# A nanobody against an Asp23/Gls24 family protein

The surface this nanobody covers comprises an exposed strand edge, a hydrophobic patch between a helix and a second strand, and neighbouring loops bearing acidic residues. It belongs to an Asp23/Gls24 family envelope stress response protein from Actinomycetota. Every structure and binding effect described here is computed, not measured.

Target sequence: MSHDGHLIEGAGGSIRISGEALAGLVVTAAELVDGARVRRPRRGLDVTVKDASVHVTVEVAARYGAVLPELGDAIQRSVTEALRAATGLEVDGVDVAIEELDR

Starting nanobody: EVQLVESGGGVVQPGGSLRLSCAASGFTFSSRLMYWYRQAAGIERELIASISSSGKTKYVDSVKGRFTISRDNSENTMYLQMNSLRAEDTGLYYCASLLVDDGGPFPDLLLYWGQGTLVTVSS

The two are predicted to dock like this:
């Protein structure tokens, strides 16, 4: 039994965002910020959805010389806006861990 | 199987009232954020109201003060009370629910909606 073939067609209509697409959205949004690169997307990226709220943890490498509090804020805003636009969900928070400085 | 069945639409005069219902099955209703959308001819679907699992409500400005969203978790049913109806409220009204599938390393999101119920406001 397919896990989605009965549900979608029997309920009028649906929109699906796969977990891979959701993770890719987060990475893309974070990397739009100049000086940020996402580290270890499989292990350093967490996306949790509960009661239509999204919480994200993302590990990044920052460009050497970046002003880290400003970089962190920019990443949080970029990821928050991307998630809100794509999903319509409230964003509880985006935790940015700067774990590496790129040269 | 997820099912959302809207009812309660009809023809009403301006200033009148209607109560829409959305009967839900195939998921744990009490834990889900529920939505009402509407679609007028030639216009994209518009989110008009939402109600969280805890009962927190949100409305777009065009319906605020006139429409009230509510839920009865014991009956798996959401409602939209529409008062002071105007011609511009005419349209097809959909209920919708968000499902989250946590089976993978990242959650899949699935928004379902029903076939809608028609509301016509005319003199």
């Amino acid at each position: 039994m397919s896990h989605d073939g009965h549900l979608i067609e029997g309920a009028g209509g649906s929109i699906r965002i796969s977990g891979e697409a959701l993770a890719g959205l987060v990475v893309t949004a974070a990397e739009l910020v100049d000086g940020a690169r996402v580290r270890r997307p499989r292990r350093g990226l967490d996306v949790t959805v509960k009661d239509a709220s999204v919480h994200v943890t993302v590990e990044v490498a920052a460009r050497y010389g970046a002003v880290l509090p400003e970089l962190g804020d920019a990443i949080q805003r970029s990821v928050t806006e991307a998630l809100r636009a794509a999903t319509g969900l409230e964003v509880d928070g985006v935790d940015v861990a700067i774990e590496e400085l790129d040269r | 199987e997820v099912q959302l069945v809207e009812s309660g639409g009809g023809v009403v005069q301006p200033g009148g009232s209607l109560r829409l219902s959305c009967a839900a099955s195939g998921f744990t209703f009490s834990s889900r954020l529920m939505y009402w959308y509407r679609q007028a001819a030639g216009i994209e679907r518009e989110l008009i109201a939402s109600i969280s699992s805890s009962g927190k409500t949100k409305y777009v400005d065009s319906v605020k003060g006139r429409f009230t969203i509510s839920r009865d978790n014991s009956e798996n049913t959401m409602y939209l009370q529409m008062n002071s109806l105007r011609a511009e409220d005419t349209g097809l009204y959909y209920c919708a629910s968000l499902l989250v599938d946590d089976g993978g390393p990242f959650p899949d999101l699935l928004l379902y909606w029903g076939q809608g119920t028609l509301v016509t406001v005319s003199s």

Residues are numbered sequentially along each chain, without an antibody scheme. Each design modifies the running best, and its substitutions carry forward only if it takes over that place.

## 1. Lys56Arg and Lys58Arg

These CDR2 substitutions leave predicted binding about the same. Binder Lys58 forms a salt bridge with target Glu90, whereas arginine only rests against it, and binder Arg56 just grazes target Asp51. The nanobody shifts position, with no evident benefit from the larger cations.

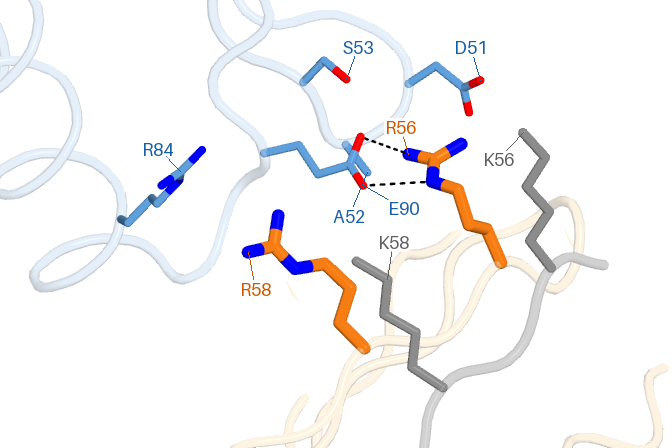
Lys56Arg and Lys58Arg near target Asp51 and Glu90, with old side chains gray, new ones orange and target residues blue. These views use one predicted model apiece and draw its polar contacts as dashes; a bond that most other predictions lack is treated as absent in the text.

## 2. Pro107Gly and Leu110Ala

This pair is expected to reduce affinity sharply. In the binder's CDR3, Pro107 sits against target Val47 and Val49, and Leu110 against target Arg16. The variant cannot be placed reliably. Lost packing and a floppier loop are plausible causes, but the two substitutions are not separated.

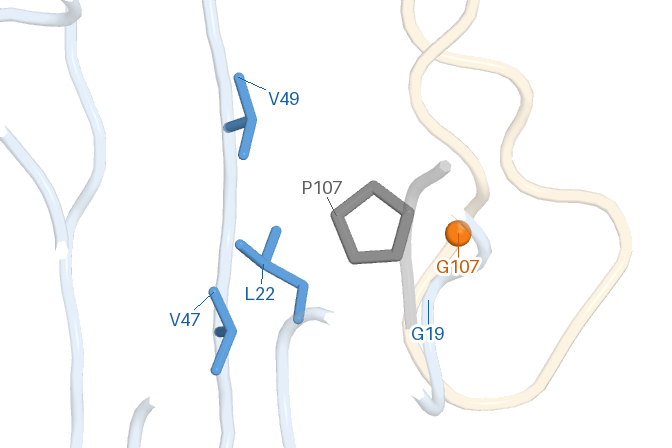
Pro107Gly beside target Leu22, Val47 and Val49.

## 3. Phe106Tyr

The modelled interaction is essentially unchanged. Either ring at this CDR3 position covers target Gly19, Ala23, Leu45 and Val47, in the hydrophobic patch. Tyrosine adds a hydrogen bond to the backbone of target Pro41, without apparent gain.

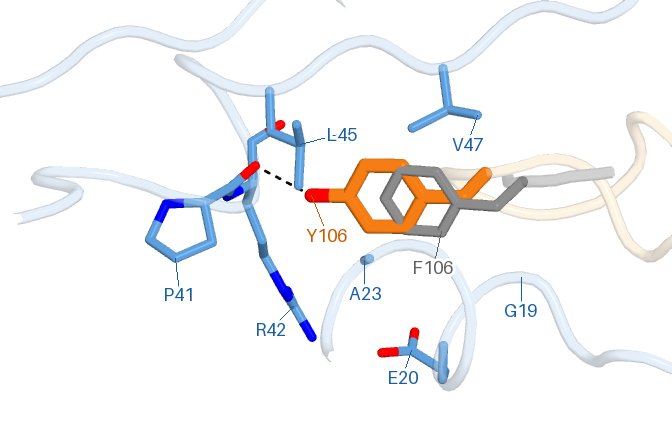
Phe106Tyr among target Ala23, Pro41, Leu45 and Val47.

## 4. Asp108Ile and Leu111Pro

By the model, this design is far less likely to bind. Binder Asp108 forms a salt bridge with target Arg16 and a hydrogen bond to the backbone of target Gly19, while binder Leu111 pairs backbone to backbone with target Ile15. No dependable complex emerges, perhaps because isoleucine lacks the carboxylate and proline disrupts strand pairing.

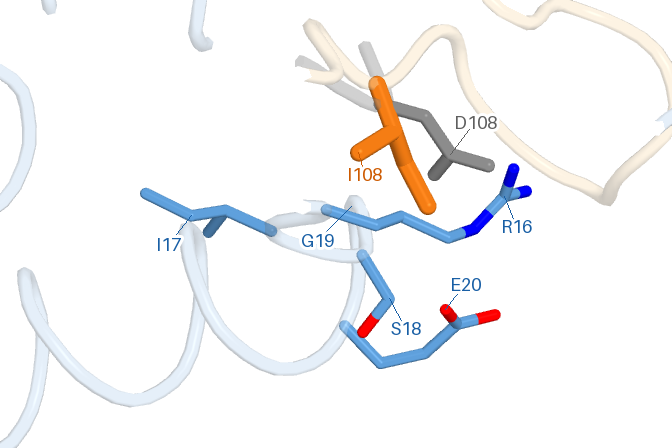
Asp108Ile, overlaid on the earlier pose, near target Arg16 and Gly19.

## 5. Asp108Met

This substitution alone is predicted to diminish binding greatly. Methionine removes a like-charge approach to target Glu20, but cannot reproduce aspartate's polar bonds, and the nanobody finds no convincing position. Those bonds seem to outweigh any repulsion.

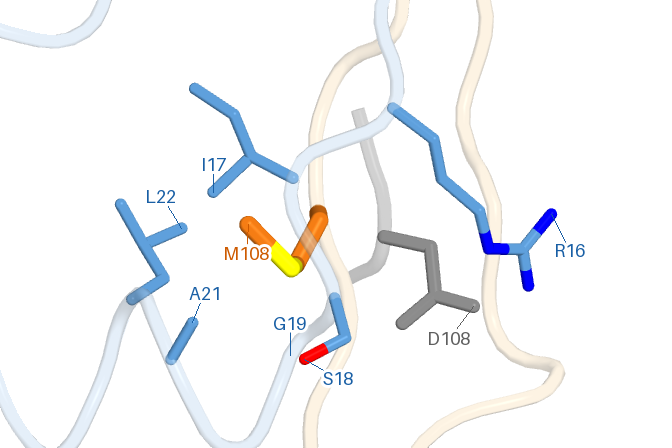
Asp108Met, overlaid on the earlier pose, beside target Arg16, Ser18 and Gly19.

## 6. Gly103Ser and Phe106Tyr

Together these are expected to enhance affinity, and both enter the running best. Binder Tyr106 keeps the ring's contacts and also reaches target Glu20. Binder position 103, also in CDR3, makes no lasting contact before or after. Since tyrosine alone is neutral, serine may help by restraining the loop, independently or with tyrosine; the contacts do not settle this.

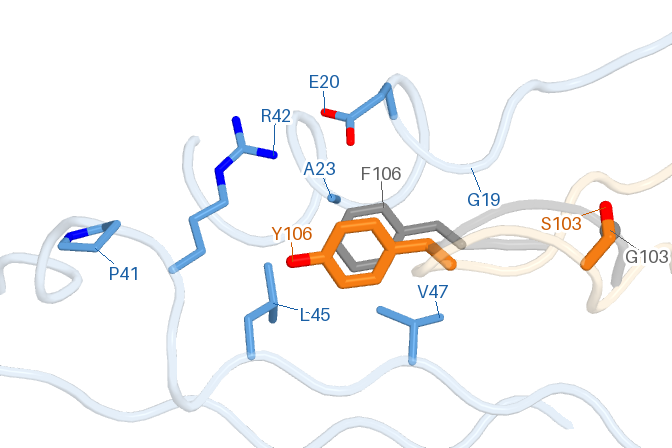
Gly103Ser and Phe106Tyr with target Glu20, Ala23, Leu45 and Val47.

## 7. Leu33Arg and Tyr106Leu

The modelled interaction gets weaker. In CDR1, binder Arg33 still touches target Ala52 and adds a hydrogen bond to the backbone of target Asp51. Binder Leu106, however, retains only target Gly19 among the ring's partners. Uncovering the hydrophobic patch is the likelier cause.

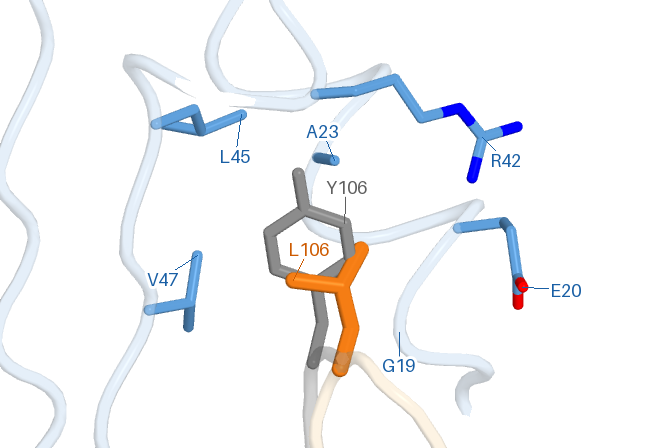
Tyr106Leu facing target Gly19, Ala23, Leu45 and Val47.

## 8. Tyr106Ser

This design is expected to be a much weaker binder. Serine is too short to span the target from Ala23 to Val47 as tyrosine does, and no reliable arrangement is found. The patch appears to need a broad side chain.

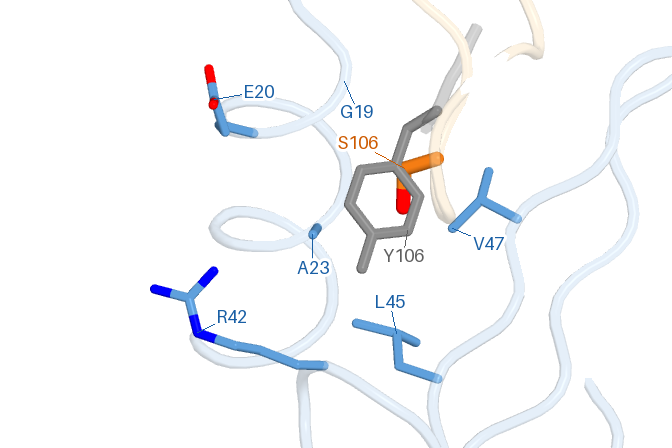
Tyr106Ser opposite target Ala23, Leu45 and Val47.

## 9. Tyr106Asp and Asp108Pro

These substitutions are predicted to diminish binding severely. One puts a charge where the ring meets hydrophobic target residues; the other removes the carboxylate that engages target Arg16 and Gly19. Either could explain why the model cannot settle on a complex.

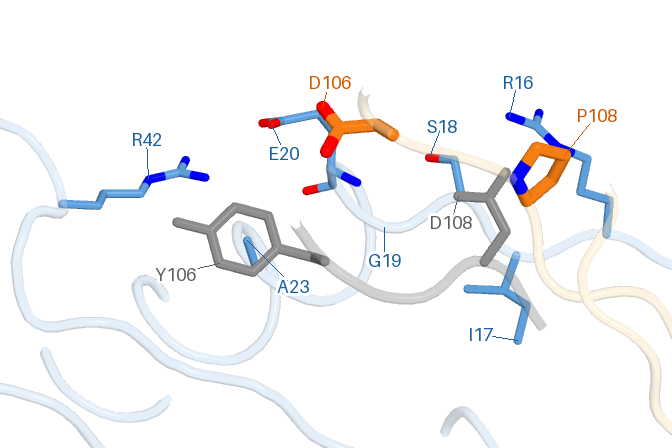
Tyr106Asp and Asp108Pro, overlaid on the earlier pose, near target Arg16, Gly19 and Ala23.

## 10. Tyr35Met

Tyr35Met is predicted to boost binding and joins the running best. The CDR1 tyrosine only brushes target Ala52, whereas methionine packs against it. Binder Tyr37 also gains a hydrogen bond to the backbone of target Gly88, and binder Lys56 a salt bridge with target Asp51. A flexible nonpolar side chain may let this face fit more closely.

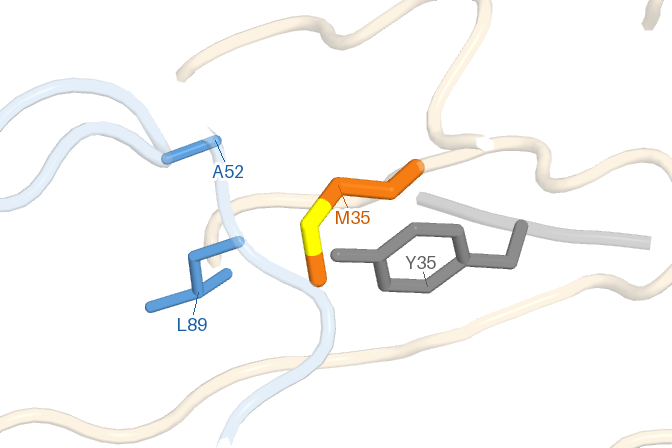
Tyr35Met beside target Ala52 and Leu89.

## 11. Leu109Tyr and Leu111Val

The modelled interaction becomes far weaker. Both CDR3 leucines pair through their backbones with the target strand, at Ile17 and Ile15, and binder Leu109 nestles against target Leu22 and Val49. The variant has no trustworthy placement. Valine generally suits strands, so crowding by tyrosine is the stronger suspect, though it is not tested alone.

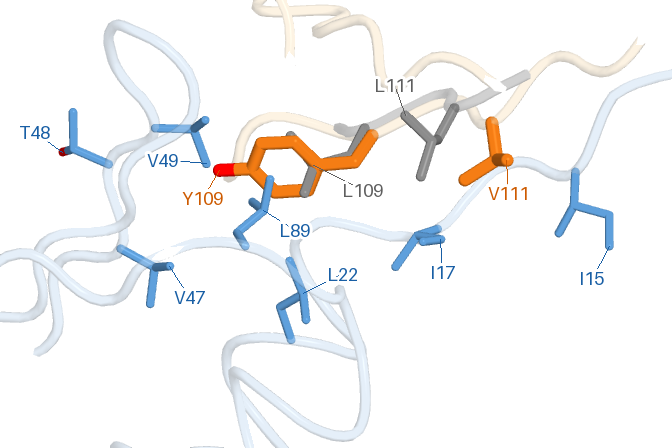
Leu109Tyr and Leu111Val with target Ile15, Ile17, Leu22 and Val49.

## 12. Pro107Trp and Leu110Thr

This pair is expected to reduce affinity greatly. Tryptophan may be too bulky for proline's place against target Val47 and Val49, while threonine offers target Arg16 less surface than leucine. The new contacts are unknown because the predicted complex is too uncertain.

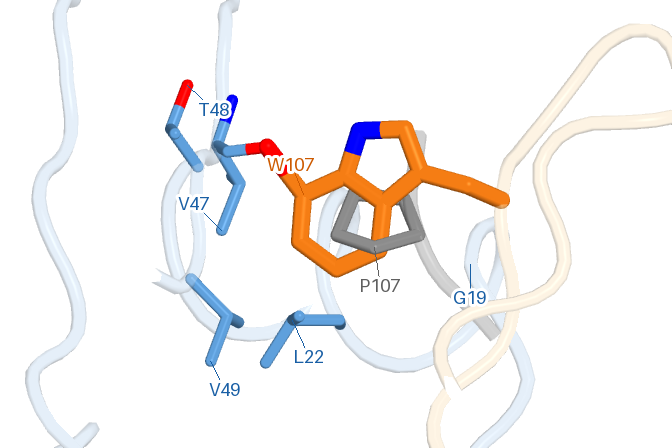
Pro107Trp near target Leu22, Val47 and Val49.

## 13. Ser50Arg and Asp108Leu

The model makes this design much less likely to bind. In CDR2, binder Arg50 replaces glancing contacts with hydrogen bonds to target Asp51 and Ser53 and a salt bridge with target Glu90. Binder Leu108, though, loses aspartate's packing against target Ser18 and its bond to target Gly19. As design 5 suggests, that loss probably outweighs the gains.

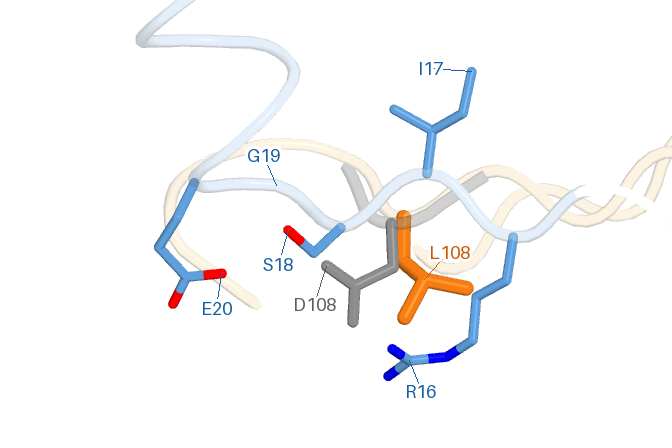
Asp108Leu beside target Arg16, Ser18 and Gly19.

## 14. Arg32Tyr and Leu33Val

This design is expected to be a stronger binder and becomes the running best. In CDR1, binder Tyr32 skims target Asp51, where arginine has no steady contact. Binder Val33 gives up target Ala52 but adds a backbone hydrogen bond to Asp51.

Binder Ser52 and Ser53 also engage that aspartate, and binder Ser31 bonds to target Lys50, while the Tyr37 and Lys56 contacts from design 10 disappear. The pair may let both loops settle around target Asp51, but neither substitution can be credited alone.

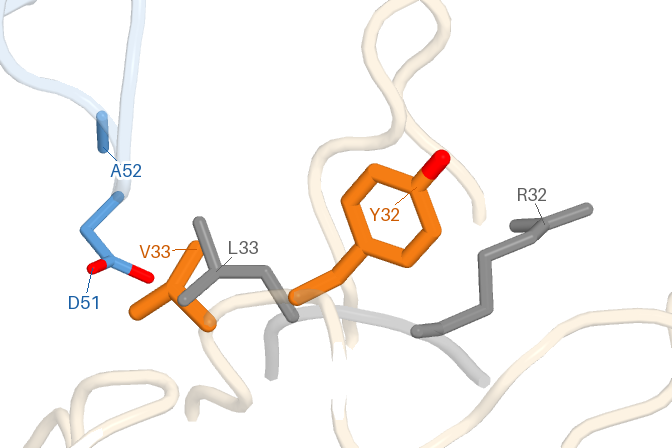
Arg32Tyr and Leu33Val next to target Asp51 and Ala52.

## 15. Tyr106His and Pro107Tyr

Predicted binding diminishes steeply. Binder His106 keeps target Gly19 and Ala23 but loses Glu20, Leu45 and Val47. Binder Tyr107 exchanges proline's packing against target Val47 and Val49 for a backbone hydrogen bond with Gly19. That bond apparently cannot repay the lost hydrophobic contact.

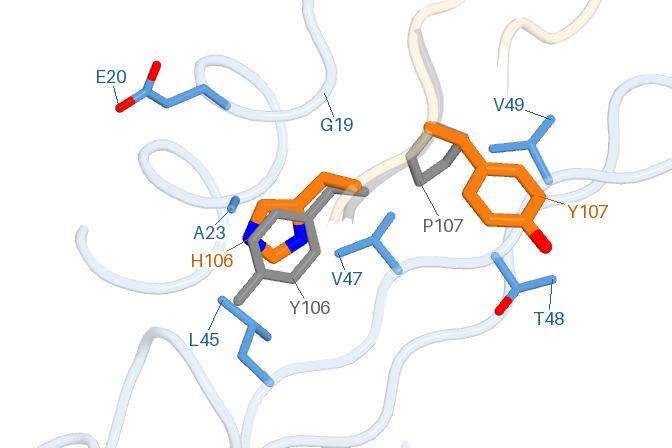
Tyr106His and Pro107Tyr among target Gly19, Ala23, Val47 and Val49.

## 16. Leu110Ser

Expected affinity stays about level, so the running best stands. Serine only grazes target Arg16, against which leucine packs, while binder Asp108 gains packing there. Leucine seems dispensable, which points to Pro107 as the likelier source of the losses in designs 2 and 12.

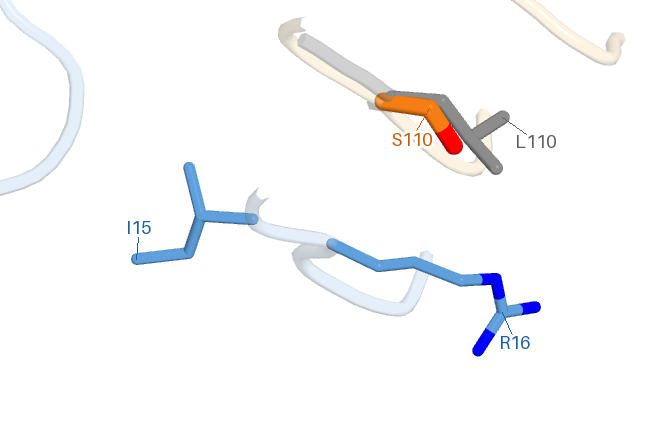
Leu110Ser beside target Ile15 and Arg16.

## What this target wants from a binder

The overall best is design 14, carrying Arg32Tyr, Leu33Val, Tyr35Met, Gly103Ser and Phe106Tyr. It is expected to be a much stronger binder than the starting nanobody, and its interface is modelled with confidence.

Final sequence: EVQLVESGGGVVQPGGSLRLSCAASGFTFSSYVMMWYRQAAGIERELIASISSSGKTKYVDSVKGRFTISRDNSENTMYLQMNSLRAEDTGLYYCASLLVDDSGPYPDLLLYWGQGTLVTVSS

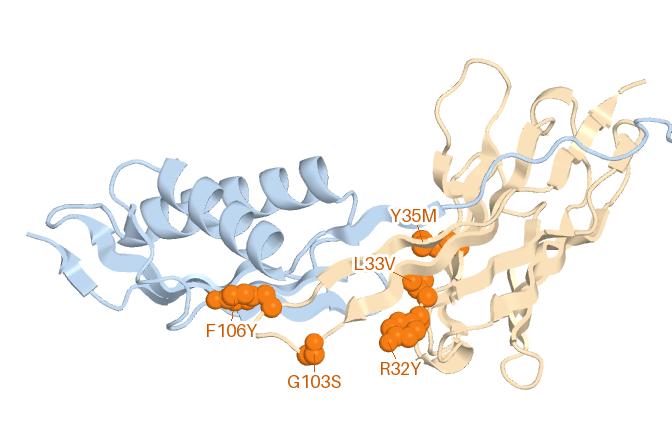
The final complex, with the target pale blue, the binder pale orange and side chains that differ from the start as orange spheres.

The predictions favor a binder whose backbone at 109, 111 and 113 pairs with target Ile17, Ile15 and Gly13. Over the hydrophobic patch, they favor phenylalanine or tyrosine at binder position 106 and, judging from paired substitutions, compact proline at 107 and leucine at 109. Binder position 108 suits aspartate, which can reach both target Arg16 and the Gly19 backbone, while 110 tolerates a small polar residue.

Predicted gains lie around this core: methionine at binder position 35, tyrosine and valine together at 32 and 33, and serine at 103 alongside Tyr106. The predictions argue against shrinking the ring at 106 or making 108 nonpolar and, less directly, against glycine at 107, bulky rings at 107 or 109, and proline within the paired strand.